Side-chain replacements in a nanobody modelled against a Robertkochia KAP NTPase domain-containing protein

A tyrosine on a helix near the end of the target chain was the landmark of the binding site, which also took in hydrophobic helix residues and a short strand open to backbone hydrogen bonding. The target was a KAP NTPase domain-containing protein from Robertkochia, possibly a single domain of it, and the binder was a nanobody (VHH). None of these binders was made or assayed; all structures and binding effects are predictions.

Target sequence: MILKSLKDKAIDKRIRRELQREGERYLSAPGDIRSLAIIIDYDKLADIRPLLQLATALNVANEKVFILGYVEKVHKSVNYLIPVFSEATVKGNGLVRSNEVQDFLSRNYDLLINYYGQATPVMKLMTVLTRASFKVGLSADLSDFNDLTLLTEPGDFENFRDELVKYLKILSNK

Starting nanobody: QVQLVESGGGLVQPGRSLRLSCAASGYRIIINYMAWYRQAPGKQRELVASILNDGNTNYADSVKGRFTISRDNGKNTVYLQMNSLKPEDTAVYYCNVGRGGYWGQGTQVTVSS

In silico complex, binder last:
């Protein structure tokens, strides 16, 4: 709390560094999607079952689908269905203090879906730290973090799913 | 059906200019990375120029000062102005989105006397 403004500045600096590093992936992204990462605002999207249908729509095996959830505060009395992170999960130097989150970040994905309309600095950090060949998001304000932004409402999952499949086909010219 | 569609190629004499365009038609989308690549017969596909939504650009050394990449974000369209064309610029030019496997069909540019 006392160091909140300093922490945000350190996280923003790390975000800028990681965005420059992402420029290196422009040379060889695969066209096929065999692994899927999804980051959500879990406080705002309690039901993850519609998101699991994205794997079906993209022909991704269920064991290759990984979901990470932001919560304002991690409660010890709650059994979360997915790995979660909060502001407290990230140290003032931007280091992540969670084995489950580190395991999520350790993988290379074909597609990342940033399924949230608004983002805190730590959510932006998770987005840039996640290694994916192609990144899709929902918010114009966050378009610099994504390769493609679909301007749809988070609650309108079916529209998002249909637009995602449509534009992935268009962009692949297939 | 909406596609990445390149246009503006053709046959021109050395020293002349061409302007390529590539549109990703769509409603309520934003595409961050757009680029032009080219491939001459028997050669690997190479980056010519890229541009981000914020206007940041990158150019291959062989085209700096002659080619200019630009974009119209309202139309999701990227352009390549090619000035002072040389026979070595002869290639199929491809529109690329998303830093990877998302390519247009290509447009032929031929620079010959």
């Amino acid at each position: 709390m006392i160091l909140k403004s300093l922490k945000d500045k350190a996280i923003d600096k790390r975000i800028r560094r990681e965005l420059q590093r992402e420029g290196e992936r422009y040379l060889s992204a695969p066209g096929d999607i065999r692994s899927l990462a999804i980051i959500i605002d879990y406080d705002k999207l309690a039901d993850i079952r519609p998101l699991l249908q994205l794997a079906t729509a993209l022909n991704v095996a269920n064991e290759k689908v990984f979901i990470l959830g932001y919560v304002e505060k991690v409660h010890k009395s709650v059994n979360y269905l997915i790995p979660v992170f909060s502001e407290a999960t990230v140290k003032g130097n931007g280091l992540v203090r969670s084995n489950e989150v580190q395991d999520f970040l350790s993988r290379n994905y074909d597609l990342l879906i940033n399924y949230y309309g608004q983002a805190t600095p730590v959510m932006k950090l998770m987005t840039v730290l996640t290694r994916a060949s192609f990144k899709v998001g929902l918010s114009a304000d966050l378009s610099d973090f994504n390769d493609l932004t679909l301007l749809t409402e988070p609650g309108d999952f079916e529209n998002f799913r249909d637009e995602l499949v449509k534009y992935l086909k268009i962009l692949s010219n297939k | 059906q909406v596609q990445l569609v390149e246009s503006g190629g053709g046959l021109v004499q050395p020293g002349r200019s061409l302007r390529l365009s590539c549109a990703a038609s769509g409603y309520r989308i934003i595409i961050n990375y757009m680029a032009w690549y080219r491939q001459a017969p028997g050669k690997q596909r190479e980056l010519v120029a890229s541009i981000l939504n914020d206007g940041n650009t990158n150019y291959a050394d062989s085209v700096k000062g002659r080619f200019t990449i630009s974009r119209d974000n309202g139309k999701n369209t990227v352009y390549l102005q090619m000035n002072s064309l040389k026979p070595e610029d002869t290639a199929v030019y491809y529109c690329n989105v998303g830093r990877g496997g998302y390519w247009g069909q290509g447009t032929q540019v031929t620079v010959s006397s």

Residues are numbered sequentially along each chain, not by an antibody scheme. In the starting model, the target tyrosine, Y167, was met by Y27 and I29 of the binder's CDR1 loop. In the same loop, R28, I30 and N32 paired backbone to backbone with target L151, T149 and D147, respectively. From CDR3, binder R99 reached target G23 and Y26, and binder Y102 rested against target F134, L171 and S172. Each candidate was made from, and compared with, the best design up to that point, called the parent sequence.

(1) The first candidate combined I29W and I30W in CDR1, a pair predicted to be severely damaging. In the parent sequence, I29 lay against target Y167, while I30 fitted among target A140, S143, T149 and L151. With tryptophan at both positions, the binder could not be placed reliably. One or both may have been too bulky for a loop lying so close to the strand.

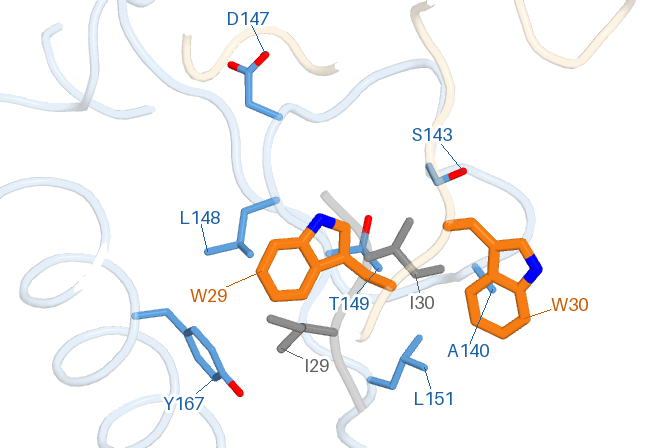
Binder I29W and I30W near target A140, S143, T149, L151 and Y167, with old side chains in gray, new ones in orange and target residues in blue. Each close-up shows one of several predicted models, with close polar atoms joined by dashes; the text counts only contacts that most of the models share.

(2) R28K in CDR1 together with Y102F in CDR3 was predicted to be tolerated. K28 kept the backbone pairing and packing with target L151, losing only the arginine's additional hydrogen bond. F102 retained the contacts with target F134, L171 and S172 and also reached P30 and L168, suggesting that the ring mattered more than the hydroxyl on this largely nonpolar surface. Neither replacement was carried forward.

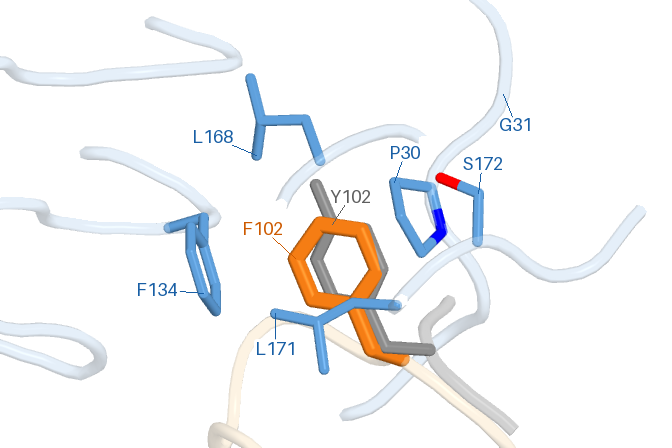
Binder Y102F among target P30, F134, L168, L171 and S172.

(3) For N32L in CDR1, the prediction was essentially neutral. The asparagine had hydrogen-bonded to the backbone of target D144 and N146. Leucine has no polar side-chain group, and the binder settled in a different position, with L32 pairing with the backbone of target L151 and touching T152, N159 and E163. Binder Y27 lost its hydrogen bond to target Y167, and binder R28 its packing against target L151. One arrangement seemed to have been traded for another, and the parent sequence was retained.

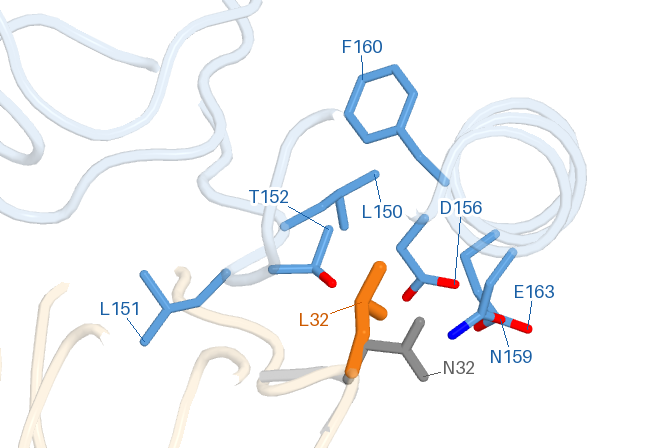
Binder N32L near target L151, T152, N159 and E163, with the old binder superimposed on the new pose.

(4) The CDR1 replacements R28L and I29M were jointly predicted to be damaging. R28 had packed against and hydrogen-bonded to target L151, and I29 had touched target Y167, but the candidate gave no dependable model of the complex. The loss of a long, positive side chain or the greater flexibility of methionine might have contributed.

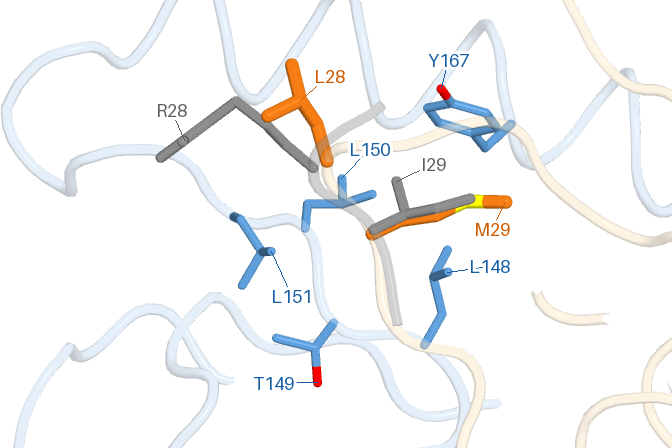
Binder R28L and I29M beside target L148, L151 and Y167.

(5) I30N in CDR1 was predicted to be highly damaging. Isoleucine had occupied the space between target A140, S143, T149 and L151, whereas asparagine left the binding position uncertain. Because the two residues are broadly similar in size, the likely cause was the loss of hydrophobic packing that held the loop against the strand.

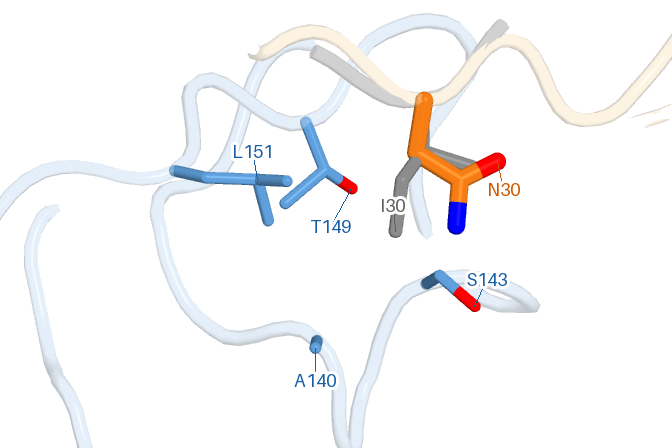
Binder I30N with target A140, S143, T149 and L151.

(6) The next candidate carried I31R in CDR1, and its predicted effect was severely damaging. I31 had only grazed target D147 and L148, yet the arginine variant had no well-defined placement. Such slight contacts did not account for the loss; the isoleucine may instead have supported the loop's shape.

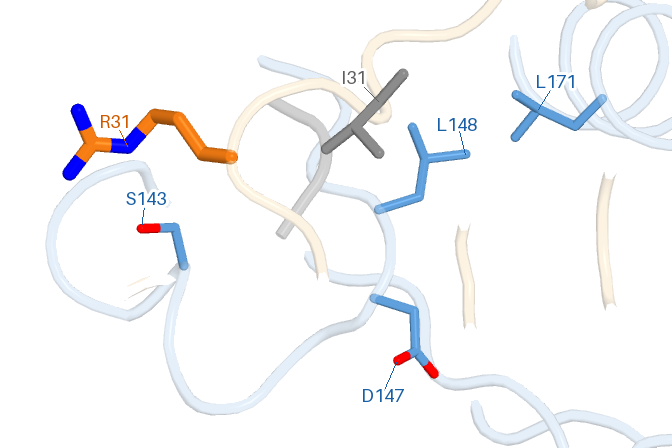
Binder I31R, superimposed on the earlier design's pose, near target S143, D147, L148 and L171.

(7) N32V was computed to be strongly damaging. The asparagine's bonds to target D144, N146 and D147 gave way to no reliable arrangement. Valine lacks the hydrogen-bonding amide and, being branched close to the backbone, may also have been unsuited to the alternative position reached with leucine.

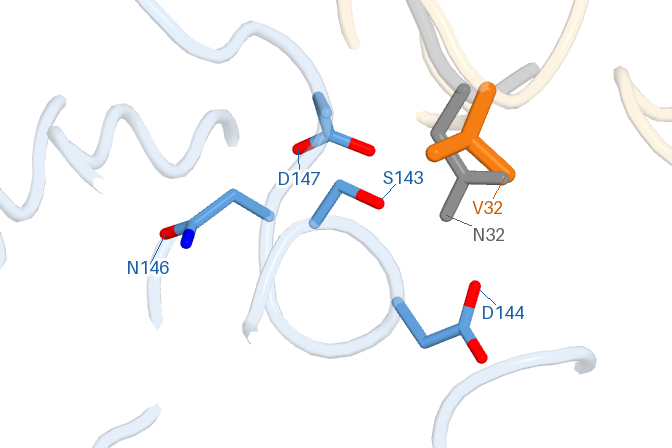
Binder N32V near target S143, D144, N146 and D147.

(8) With I30P, the prediction was one of severe damage. I30 had paired with the backbone of target T149, and the proline variant could not be positioned with confidence. Proline lacks a backbone NH and restricts the chain, so it probably disrupted strand pairing as well as packing.

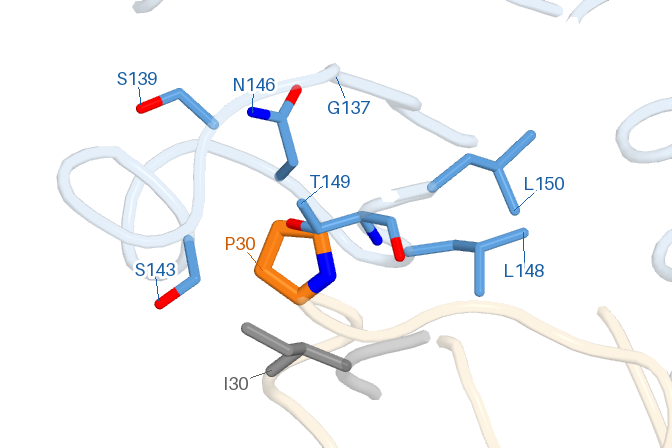
Binder I30P, superimposed on the earlier design's pose, near target S143, L148, T149 and L150.

(9) I29L was predicted to be tolerated. Leucine kept the contact with target Y167 and added one with L148, suggesting that either medium-sized aliphatic side chain suited this hydrophobic patch. The parent sequence kept isoleucine.

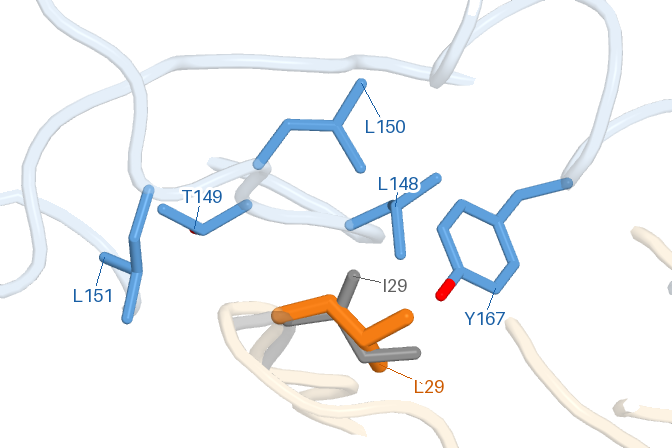
Binder I29L beside target L148, L150 and Y167.

(10) G26D in CDR1 and G101F in CDR3 were together predicted to be advantageous. Both glycines had made only marginal contact. D26 now lay against and hydrogen-bonded to target Y167, while F101 covered target P30, F134, L171 and S172, a mostly nonpolar surface suited to an aromatic ring. These gains apparently outweighed the loss of binder Y27's bond to target Y167 and of binder R28's side-chain bond and packing with target L151. The two contributions could not be separated, and both replacements entered the parent sequence.

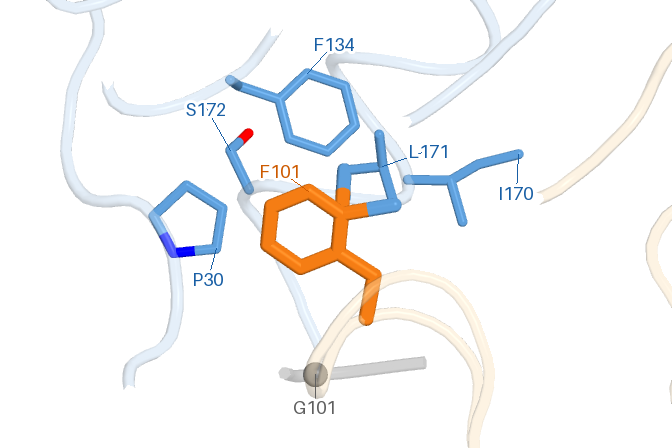
Binder G101F among target P30, F134, L171 and S172, with the old binder superimposed on the new pose.

(11) In CDR2, N53R was predicted to be advantageous. The asparagine had hydrogen-bonded to target S143 and D144, whereas arginine only brushed S143, and binder N32 lost its packing against target D147. The contacts did not explain the gain, although a positive charge near acidic target D144 might have helped. R53 was carried forward with D26 and F101.

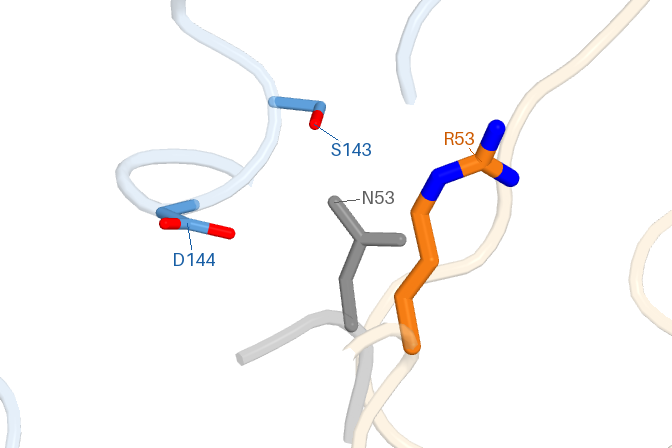
Binder N53R near target S143 and D144.

(12) N32I had a strongly damaging predicted effect. In the parent sequence, N32 still paired with the backbone of target D147; with isoleucine, no trustworthy complex emerged. Since valine had behaved alike and leucine had been neutral in an earlier parent, branching next to the backbone was a plausible cause.

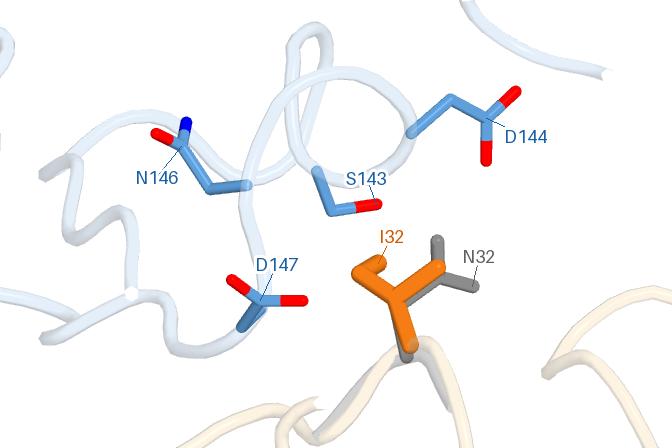
Binder N32I, superimposed on the earlier design's pose, near target D144, N146 and D147.

(13) The CDR3 replacement R99L was predicted to be highly damaging. R99 had lain against target R25 and paired with its backbone, despite their like charges. Leucine removed that possible repulsion but left the binder's placement unresolved, suggesting that this polar target loop was better met by a long, polar side chain.

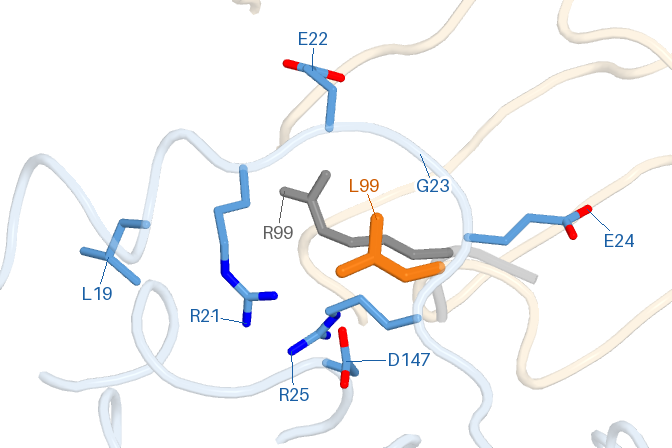
Binder R99L, superimposed on the earlier design's pose, near target E22, G23, E24 and R25.

(14) For R28D in CDR1 with S50H in CDR2, the computed effect was severely damaging. R28 had been close to the like charge of target K166. D28 paired with the backbone of target L151 but brought a negative charge near target E163. That repulsion may have been the costlier one. Binder position 50 made no consistent target contact with either residue, although an indirect effect of histidine could not be excluded.

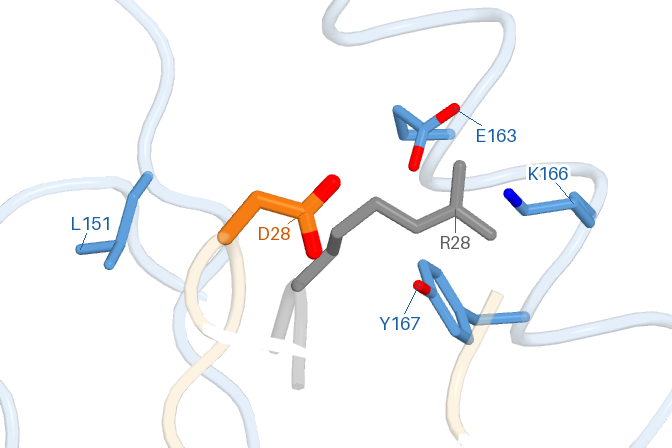
Binder R28D near target L151, E163, K166 and Y167.

(15) I29R was predicted to be strongly damaging. Isoleucine had rested against target L148 and Y167, and the arginine variant found no convincing position. Placing a charge on this hydrophobic patch was probably unfavorable.

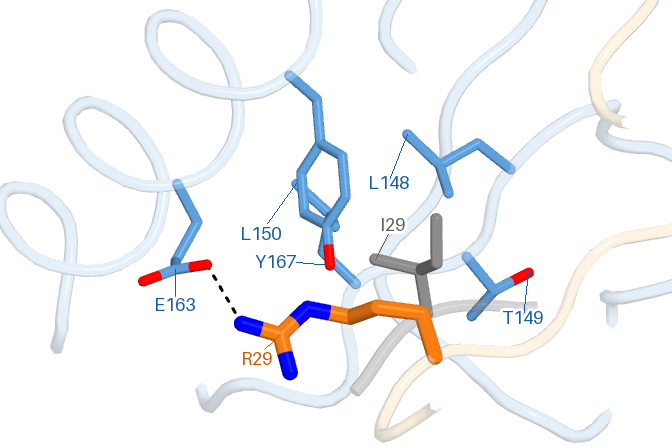
Binder I29R near target L148, L150, E163 and Y167.

(16) Combining I29R with Y102H gave a highly damaging prediction. In a shifted pose, R29 kept the contacts with target L148 and Y167, reached L150 and formed a salt bridge with E163. H102 left the tyrosine's site among target G31, F134, L168, L171 and S172 to touch and hydrogen-bond to Y167. Binder V2 and N32 gained contacts, while binder Q1 and F101 lost some. The salt bridge evidently did not compensate, and histidine's own effect was unclear because I29R alone had also fared very poorly.

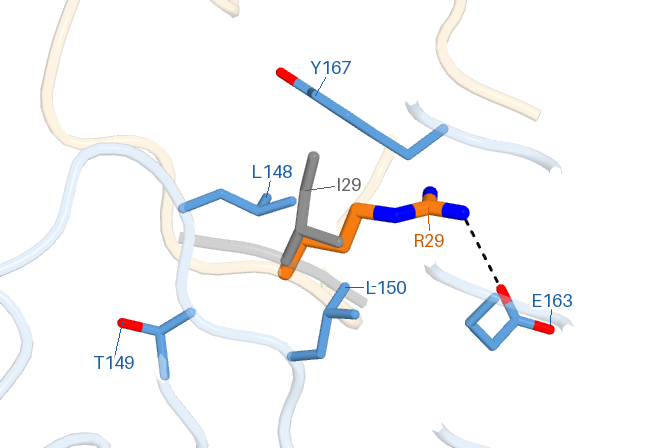
Binder I29R in the double replacement, with target L148, L150, E163 and Y167.

(17) F101K was expected from the model to be severely damaging. In the parent sequence, F101 packed against target G31, I33, S133 and F134 and paired with the G31 backbone. Lysine kept the S133 and F134 contacts and hydrogen-bonded to target S28 and the D32 backbone, but lost G31 and I33. Binder Y102 also lost target G31, and binder Q1 lost target I170. The new polar bonds appeared to be a poor substitute for the ring's packing.

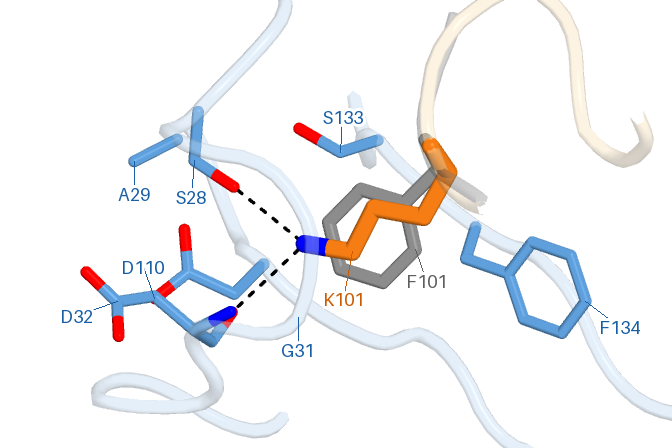
Binder F101K near target S28, G31, D32, S133 and F134.

(18) The CDR3 pair R99K and F101L was predicted to be damaging. The binder shifted, with K99 touching target Y26 instead of R25, and L101 reaching only target L171. Binder Y102 lost target G31 and F134, and binder Q1 lost target I170, although binder V2 and N32 gained contacts. Conserving charge and hydrophobicity was apparently insufficient, but neither replacement could be singled out.

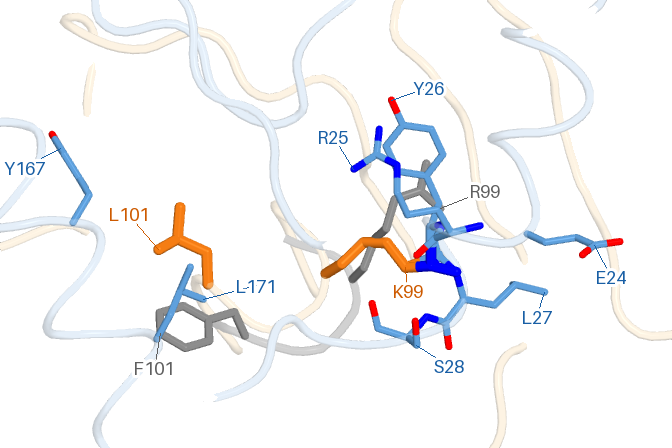
Binder R99K and F101L near target R25, Y26 and L171, with the old binder superimposed on the new pose.

The best design overall was candidate 11, carrying G26D, N53R and G101F. It was predicted to be a large improvement on the starting nanobody, with moderate confidence in the modelled interface.

Final nanobody: QVQLVESGGGLVQPGRSLRLSCAASDYRIIINYMAWYRQAPGKQRELVASILRDGNTNYADSVKGRFTISRDNGKNTVYLQMNSLKPEDTAVYYCNVGRGFYWGQGTQVTVSS

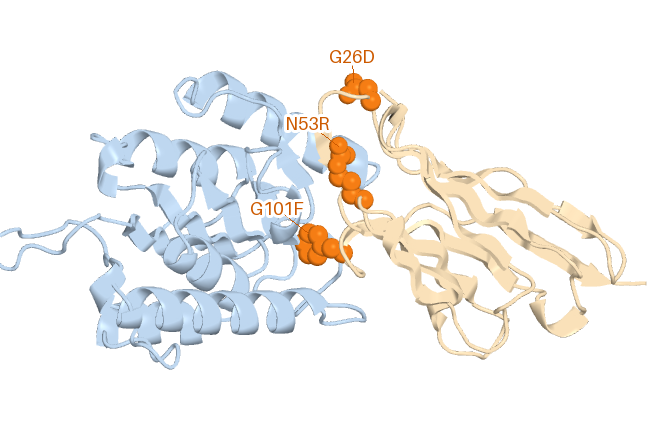
The whole final complex, with the target in pale blue, the binder in pale orange and the side chains that differ from the start as orange spheres.

Against this target, the predictions favored a CDR1 loop paired with the backbone of target D147 and T149. They favored isoleucine or leucine at binder position 29, against target L148 and Y167, with isoleucine retained at binder positions 30 and 31 and asparagine at 32. In CDR3, they favored R99 along the target's R25 loop and aromatic rings at binder positions 101 and 102, over the surface around target I33, F134 and L171. Binder D26, facing target Y167, was favored in combination with F101, and binder R53 was favored despite little direct contact.

The predictions argued against arginine at binder positions 29 and 31, asparagine or proline at 30, valine or isoleucine at 32, leucine at 99 and lysine at 101. Tryptophans at 29 and 30 and an acidic residue at 28 were disfavored only as parts of double replacements. A new salt bridge or hydrogen bond was not predicted to pay off when it came at the expense of the main hydrophobic side chains.